# Stepwise redesign of a 70-residue minibinder against a FinO-like protein

The target is the fertility inhibition FinO-like protein from *Acaryochloris*, possibly a single domain of it.

Target sequence: MATAANIQITCKISEIPKSKIVNGLVEFYLTENNQAVIVRVKPKQFKKLTDHQFEYWAASIVGKLGPVNARGFELLNPGIQVYPRKPKAGEAPNPSSNQTNPPSTGKKNLTEGVHFG

Starting minibinder: SSEEAAERRARRIAERLAPALREVFRRNGIDADFSIRVRGGTITISFEIDPGEIEVFAEIIAALLRILNQ

In silico complex, binder last:
């Protein structure tokens, strides 16, 4: 028991999850069968998913392991980061924000130095 | 200092933890990444998993907690 452990969980997603507002937070679930990861973030955090400009993207939802039960677990203090990614051949852009579309342009690779991590 | 001793202990645990977690991943058919970092006597274990791996993650968490409590 002398060693402290911080269990950080990063869930990668590439679709905006369905959400609802509960007590001023945006609540959503990442589900598989009867298991769920429960995420509750401030709206400003959730806007990172909807307000970026990447056509091909992934997001990391990072939090500390919270309460665990037979139906899943919650992420504590979750944060959201969105990253550009390279599309696979023929992949359609994944949905993002309702941004004003930048000039619709053939598939520029986003080669800027966007860091992951 | 006691902080340095805690860090050395954590690092030793982390060295044993990595192969044990790899085995749990293999046993469950998971080809997911994890990283283990040690800072100030705290072990941070980071799992990068897709939503399709959430169900098996409970097994990984249970194994991790068991190792950490040894």
């Amino acid at each position: 028991m002398a060693t402290a452990a911080n269990i950080q969980i990063t869930c990668k997603i590439s679709e905006i999850p369905k959400s609802k507002i509960v007590n001023g937070l945006v609540e959503f679930y990442l589900t598989e069968n009867n298991q769920a990861v429960i995420v509750r973030v401030k709206p400003k955090q959730f806007k990172k998913l909807t307000d970026h400009q990447f056509e091909y993207w992934a997001a990391s939802i990072v939090g500390k392991l919270g309460p665990v039960n037979a139906r899943g677990f919650e992420l504590l203090n979750p944060g959201i980061q969105v990253y550009p990614r390279k599309p696979k051949a023929g992949e359609a852009p994944n949905p993002s924000s309702n941004q004003t579309n930048p000039p619709s342009t053939g598939k520029k690779n986003l080669t800027e130095g966007v860091h992951f991590g | 200092s006691s902080e340095e001793a805690a860090e050395r202990r954590a690092r030793r645990i982390a060295e044993r933890l990595a192969p044990a977690l790899r085995e749990v991943f293999r046993r469950n058919g998971i080809d997911a990444d994890f990283s283990i970092r040690v800072r100030g006597g705290t072990i941070t274990i980071s799992f990068e998993i897709d939503p399709g791996e959430i169900e098996v993650f409970a097994e990984i968490i249970a194994a991790l907690l068991r190792i950490l409590n040894q």

The structures are predictions, and each effect on binding is a computational estimate taken from how a structure prediction model scored the interface; nothing here was measured.

## 1. R9A + I43R + I54V

The starting design served as the first reference, meaning the best design so far. R9, on the binder's helix 1, only brushed target residues A2 and T3. I43, on strand 2, lay against T3 and paired backbone to backbone with A4 and N6. I54, on helix 2, was buried against L30, T31, Q35, A36 and V37, and its backbone hydrogen-bonded to E32. The triple variant scored far below the reference in silico, which stayed unchanged. The model could not place it with confidence, so no new contacts can be read. Arginine's charge probably suits the small residues around A4 poorly, but the three swaps were not separated.

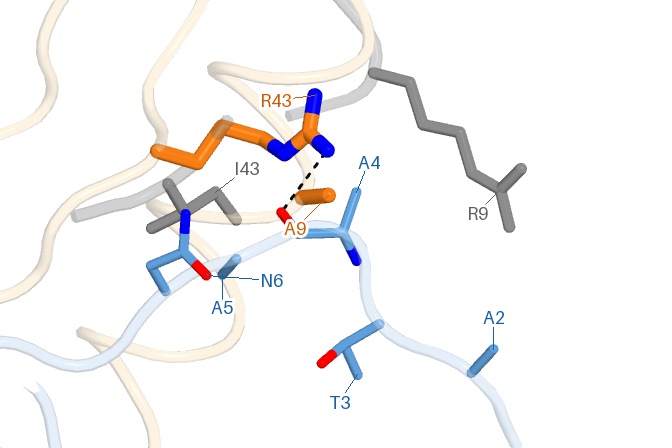
Close-up of I43R and R9A, with the old side chains in gray, the new ones in orange and target residues A2, T3, A4, A5 and N6 in blue. Here and below, any dashes link polar atoms that lie close in one sampled model; some don't hold up in repeat predictions, and the text doesn't count them.

## 2. T44G + F47N + I61W

On strand 2 of the binder, T44 lay against target N6, while F47 covered I7 and shared backbone hydrogen bonds with Q8 and T10. I61, on helix 2, sat against L65 and F73. This variant underperformed by a wide margin in silico, and the reference was kept. Again the predicted complex was too uncertain to give contacts. Polar asparagine is a likely poor replacement for phenylalanine beside I7, though the other two swaps may have contributed.

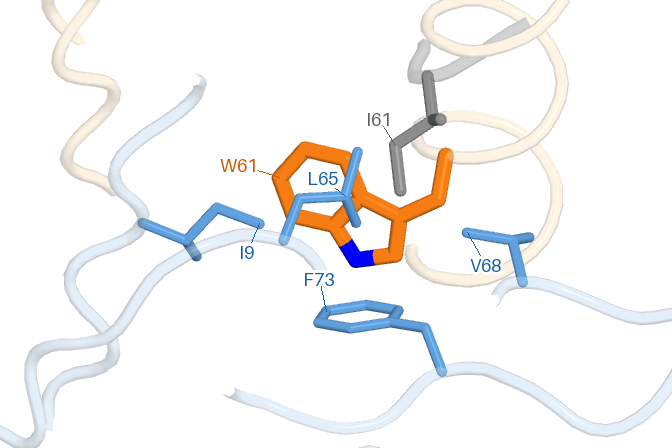
Close-up of I61W with target residues I9, L65, V68 and F73.

## 3. I45A + P51E + A63V

I45, on strand 2, paired through its backbone with target N6 and Q8. P51, in the loop before helix 2, grazed K12, I13 and E32, and A63, on helix 2, had no lasting contact with the target. With these swaps the modelled interaction got stronger, so all three were carried into a new reference. A45 kept the same backbone pairing, and E51 now rested against I13. Elsewhere, the side chain of R9 hydrogen-bonded to T3 and to the backbone of M1, and E48 lay against K12. The contacts do not show which swap mattered.

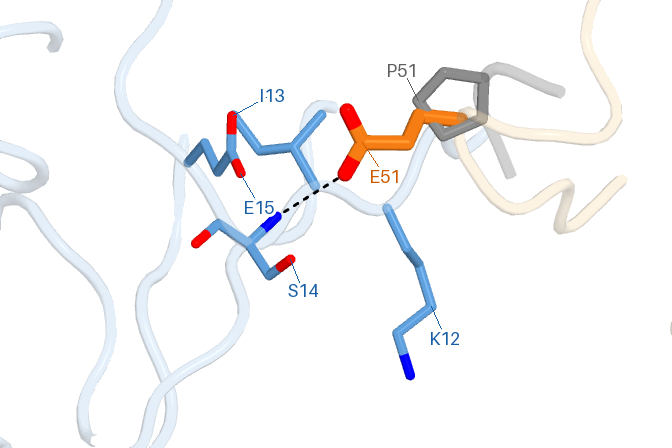
Close-up of P51E with target residues K12, I13, S14 and E15.

## 4. G52R + E53A

Both binder residues sit in the loop leading into helix 2, and both only skimmed target E32. The pair scored plainly below the reference in silico and was dropped. Neither new side chain held a steady contact. The backbones of I54 and E55 also lost their hydrogen bonds to E32, which may explain the weaker prediction, even though E53A removed a negative charge near that glutamate.

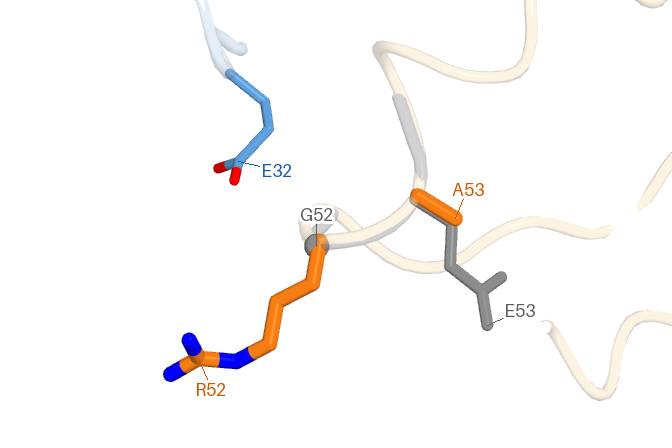
Close-up of G52R and E53A with target residue E32.

## 5. T42Q + I43Y + E48D

All three positions lie on the binder's strand 2. T42 touched target A4; I43 lay against T3 and paired with A4 and N6; E48 rested on T10 and K12. In silico, the variant fell far short of the reference, which stood. No reliable placement came out of the prediction. Tyrosine is bulkier and more polar than isoleucine, a plausible mismatch beside T3, but the trial does not isolate it.

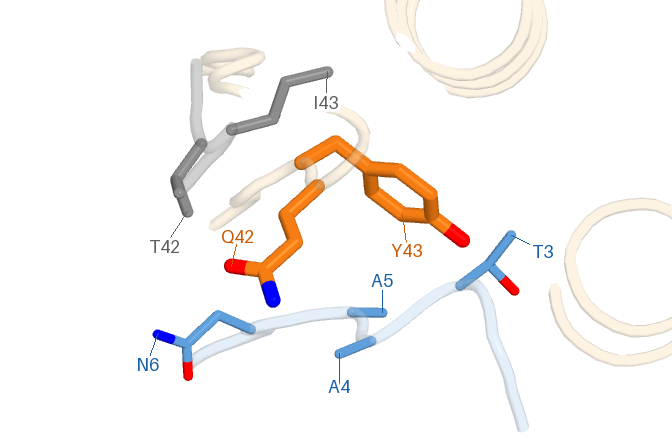
Close-up of I43Y and T42Q with target residues T3, A4, A5 and N6.

## 6. G41V + T42Y + T44L

G41, in the loop ahead of strand 2, brushed target T3 and A4. T42 lay against A4, and T44 lightly met N6. The modelled interaction became far weaker, and the swaps were discarded. Here the binder was placed, but in a shifted position: I43 now paired with Q8, and A45 with T10. Y42 sat on N6 and L44 on Q8, while the hydrogen bonds of R9 and the contact of I13 with T3 were gone. The added bulk probably did not fit the original strand alignment.

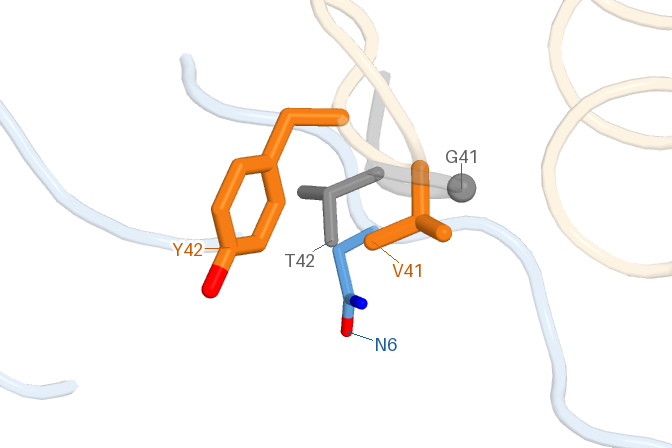
Close-up of T42Y and G41V with target residue N6, the old binder laid onto the new pose.

## 7. F47H + E51D + F57N

F47 covered target I7 and paired with Q8 and T10. E51 rested on I13, and F57, on helix 2, was packed between I9 and F73. This combination scored far below the reference in silico, so nothing was carried forward. The model lost confidence in the complex altogether. Two large nonpolar side chains had given way to more polar ones next to nonpolar target residues, a likely though unseparated cause.

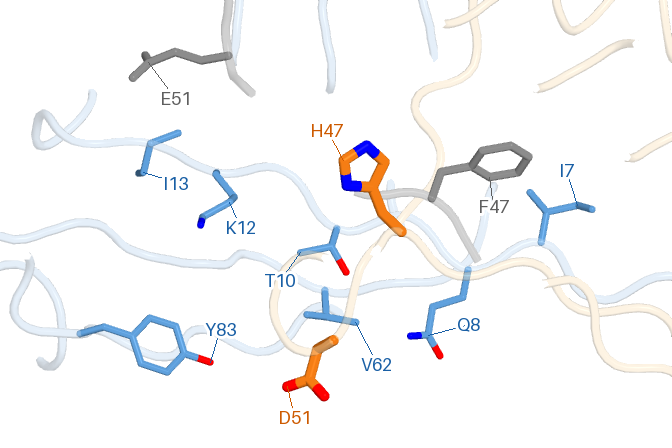
Close-up of F47H and E51D, the variant laid onto the earlier design's pose, with target residues I7, Q8, T10, K12, I13, V62 and Y83.

## 8. E51Q + G52S + F57L

Before the swaps, E51 lay against target I13, G52 skimmed E32, and F57 contacted I9 and F73. In silico the variant scored level with the reference, which was retained. Q51 gained backbone pairing with K12 and touched I13 and L30; S52 still only skimmed E32; L57 kept F73 but lost I9. F47 moved its contact from I7 to I9. Leucine is also nonpolar, which may be why this part of the interface held.

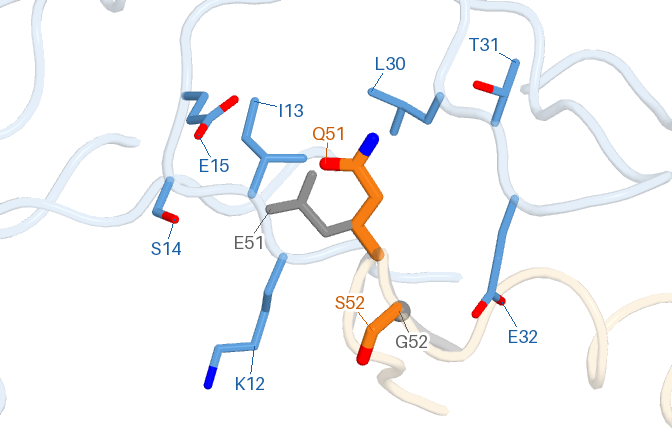
Close-up of E51Q and G52S with target residues K12, I13, S14, E15, L30, T31 and E32.

## 9. F47V + F57Y + L68V

F47 held target I7 and paired with Q8 and T10, F57 met I9 and F73, and L68, near the end of helix 2, rested on A5. The triple variant did far worse than the reference in silico and was set aside. No trustworthy arrangement was predicted. Valine fills less space than phenylalanine or leucine, so lost nonpolar contact is a reasonable guess, with no single swap to blame.

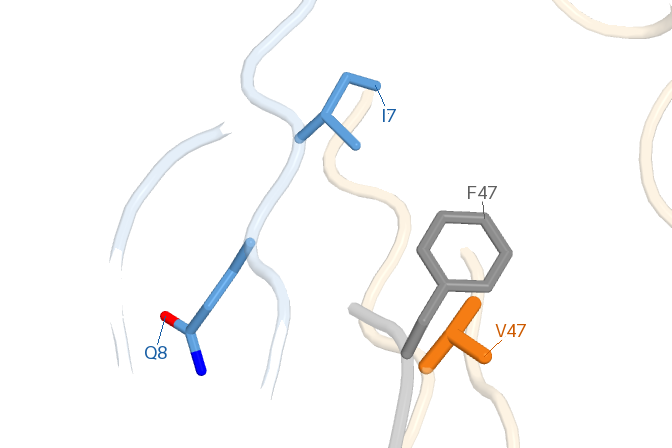
Close-up of F47V, the variant laid onto the earlier design's pose, with target residues I7 and Q8.

## 10. A10P + S46Y + L68F

A10, on helix 1, brushed target T3; S46, on strand 2, lightly met Q8; L68 lay against A5. The predicted interaction weakened greatly, leaving the reference in place. The complex could not be modelled with confidence. Phenylalanine may be too large beside A5, but the other swaps also added bulk, and their effects cannot be told apart.

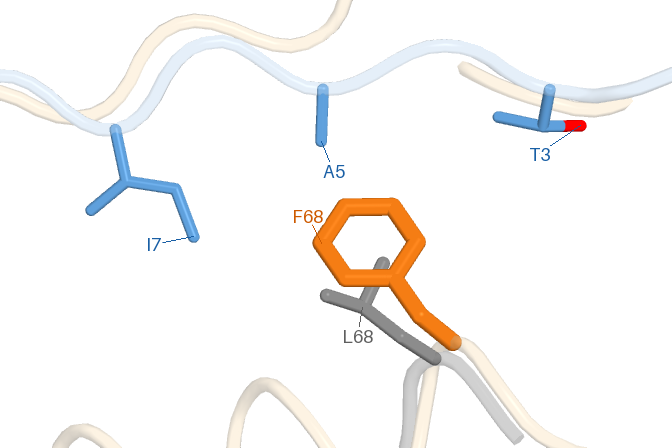
Close-up of L68F with target residues T3, A5 and I7.

## 11. F47S + I54V + E55S

F47 had its usual place over target I7, paired with Q8 and T10. I54 was packed against L30, Q35 and V37, with its backbone bonded to E32. E55, beside it on helix 2, contacted E32, N33 and Q35 and hydrogen-bonded to N33, although its charge matched that of nearby E32. The variant scored far below the reference in silico and was rejected. No confident contacts remained to compare. Small, polar serine probably cannot replace phenylalanine over I7, but the trial does not prove that this swap was decisive.

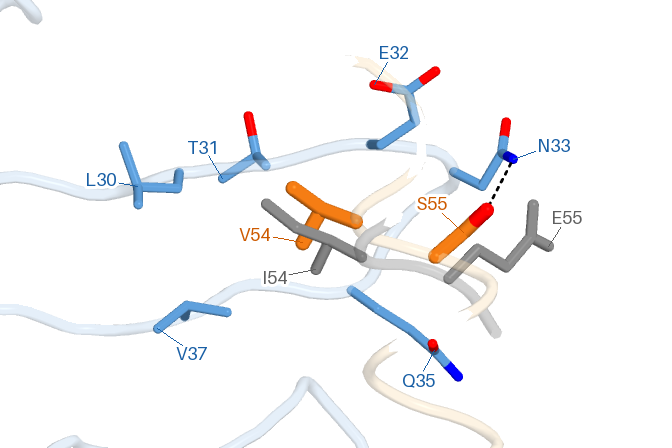
Close-up of I54V and E55S with target residues L30, T31, E32, N33, Q35 and V37.

## 12. S46L + I49L + E55Q

S46 lightly touched target Q8, I49 paired by backbone with T10 and K12, and E55 met E32, N33 and Q35. The modelled interaction was essentially unchanged, and the reference stayed. L46 settled on Q8, L49 kept its backbone pairing, and Q55 kept its hydrogen bonds but lost Q35. Removing the negative charge near E32 brought no visible net benefit in this combination.

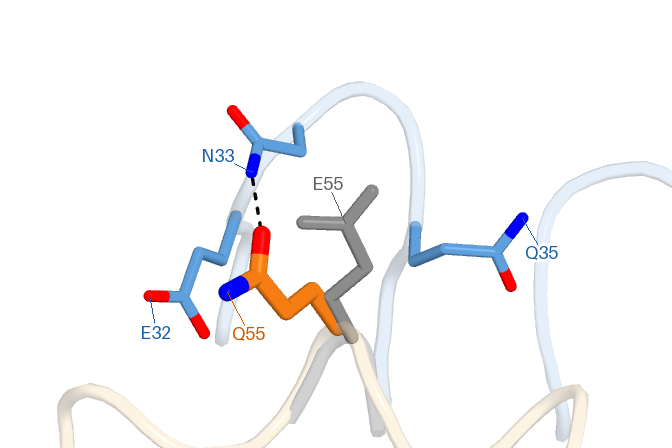
Close-up of E55Q with target residues E32, N33 and Q35.

## 13. A62R

A62, on helix 2, had no lasting contact with the target. This single swap outperformed the reference in silico and was carried forward. The side chain of R62 hydrogen-bonded to target Q35 and to the backbone of N69, while F57 lost its contacts with I9 and F73. The longer, polar side chain's new hydrogen bonds are the likeliest source of the predicted gain.

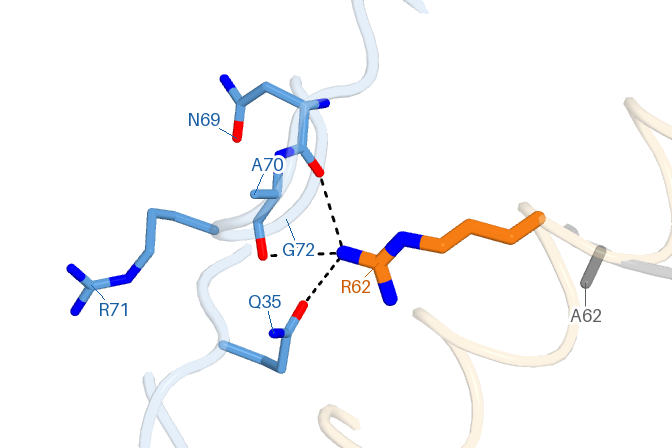
Close-up of A62R with target residues Q35, N69, A70, R71 and G72.

## 14. I43V + E55S + L65R

I43 touched target T3 and paired with A4 and N6. E55 still lay near E32, N33 and Q35, and the binder's L65, on helix 2, sat against the target's own L65 and V68. In silico the variant fell far below the reference, which remained. V43 kept its pairing but lost T3, S55 kept only a backbone hydrogen bond to E32, and R65 touched V68 alone. A charged arginine among nonpolar residues is a likely contributor, not an isolated one.

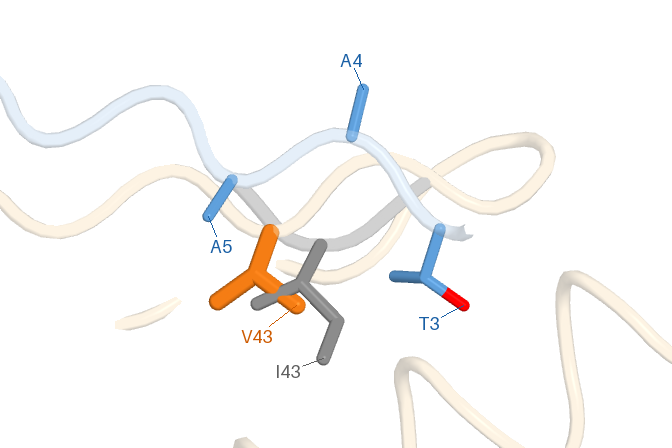
Close-up of I43V with target residues T3, A4 and A5.

## 15. E48T + G52S

E48 contacted target T10 and K12 and formed a salt bridge with K12; G52 skimmed E32. The pair scored above the reference in silico, so both swaps were kept. T48 stayed against T10 and K12 without the salt bridge, and S52 changed little. F57 regained I9 and F73, but E51 lost its hydrogen bonds to S14. The contacts do not clearly explain the gain, though they suggest that the salt bridge was dispensable.

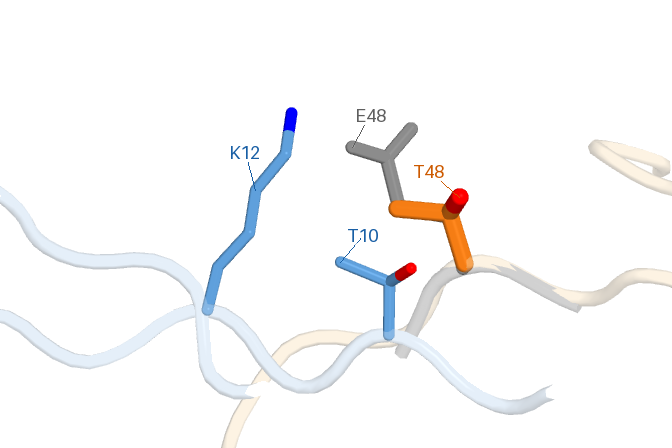
Close-up of E48T with target residues T10 and K12.

## 16. S46R + E51P + R62E

S46 lightly touched target Q8, E51 rested on I13, and R62 by now only brushed Q35 and A70. The variant matched the reference in silico and was not adopted. R46 lay along Q8, P51 made only glancing contacts, and E62 made none that lasted. With R62 already loosely engaged, its replacement may have had little to lose.

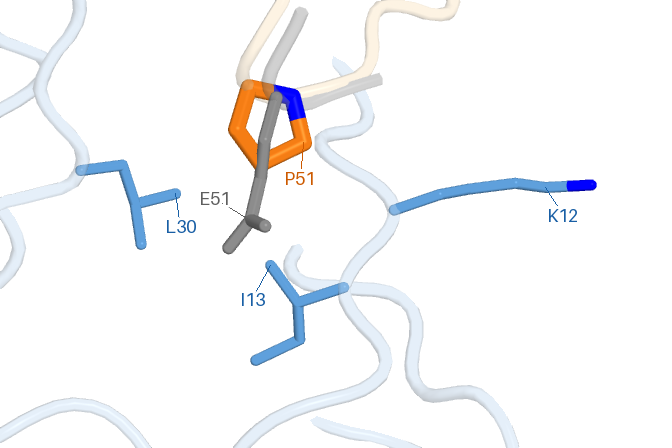
Close-up of E51P with target residues K12, I13 and L30.

## 17. A18T + T44A + E55S

A18, on helix 1, did not steadily touch the target; T44 lightly met N6; E55 bonded to N33 and lay near like-charged E32. Together the swaps strengthened the modelled interaction, and all three entered the reference. T18 remained without contact and A44 still grazed N6. S55 hydrogen-bonded to E32 through both backbone and side chain and rested on Q35. Relief of the like charges may have helped, but step 12 showed no gain from removing that charge in other company.

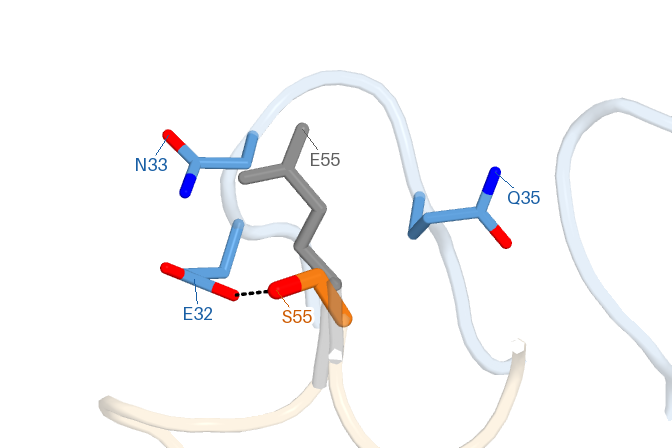
Close-up of E55S with target residues E32, N33 and Q35.

## 18. A45M + F47Y + T48S

A45 paired with target N6 and Q8, F47 covered I7 and I9, and T48 lay against T10 and K12. The variant scored far below the reference in silico and was discarded. M45 added contact with I7, but Y47 kept only its backbone pairing, and S48 merely grazed its neighbors. Tyrosine's polar hydroxyl may be unwelcome beside the two isoleucines, though T48S also lost contact.

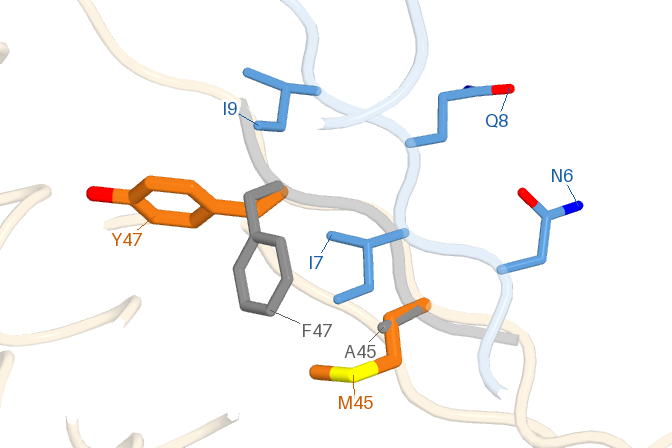
Close-up of F47Y and A45M with target residues N6, I7, Q8 and I9.

## 19. S46R

S46 lightly touched target Q8. Alone, the swap left the modelled interaction about as strong as before, and the reference was retained. R46 lay along Q8, and I49 gained C11, but F47 lost I9 and F57 lost C11. These mixed changes offer no clear net advantage.

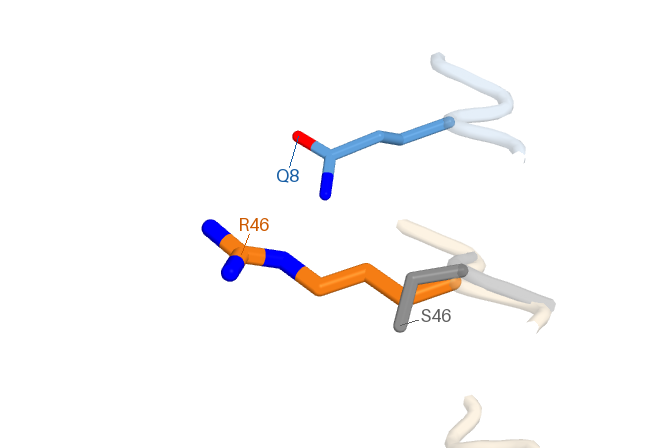
Close-up of S46R with target residue Q8.

## Final design

The best design overall was the one reached at step 17, carrying A18T, T44A, I45A, E48T, P51E, G52S, E55S, A62R and A63V. In silico it scored far above the starting design.

Final minibinder: SSEEAAERRARRIAERLTPALREVFRRNGIDADFSIRVRGGTIAASFTIDESEISVFAEIIRVLLRILNQ

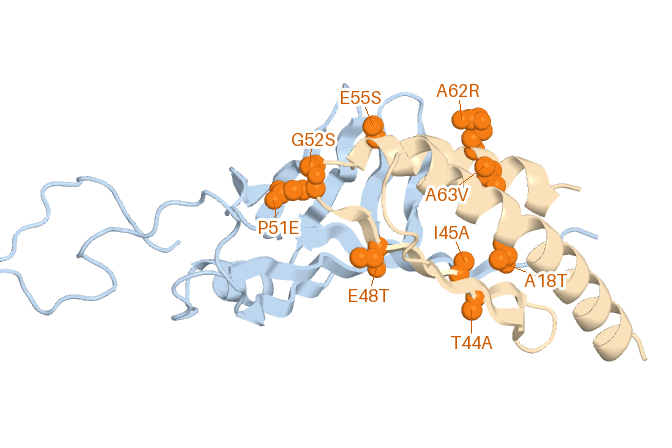
The whole final complex, with the target in pale blue, the binder in pale orange and the side chains that differ from the start shown as orange spheres.

## What this target wants from a binder

The predictions favor a binder strand paired by backbone with the target from A4 to K12, with a nonpolar helix alongside. F47 looks central: asparagine, histidine, valine, serine and tyrosine there all appeared in much weaker variants, though never alone. A large, nonpolar aromatic side chain over I7 and I9 is the safest choice.

On helix 2, nonpolar side chains are favored at I54, F57, I61, L64, L65 and L68, facing target residues that include I7, I9, V37, L65, V68 and F73. Leucine at 57 was tolerated in company. Polar swaps at 57 and a charge at 65 belonged to poor combinations. I43 is best left as a medium-sized nonpolar residue, and bulk at 42 and 44 is risky; alanine at 44 belonged to an improved set.

Near the target's K12 and E32, extra charge seems unnecessary. Threonine at 48 and serine at 55 both arrived with predicted gains, though not alone, and serine at 55 also appeared in poor combinations. The backbone hydrogen bonds to E32 at the start of helix 2 are worth preserving. Position 46 is permissive toward arginine, and position 51 accepted proline, glutamate and glutamine. Arginine at 62 has the clearest individual support, although a later combination replaced it without a predicted loss.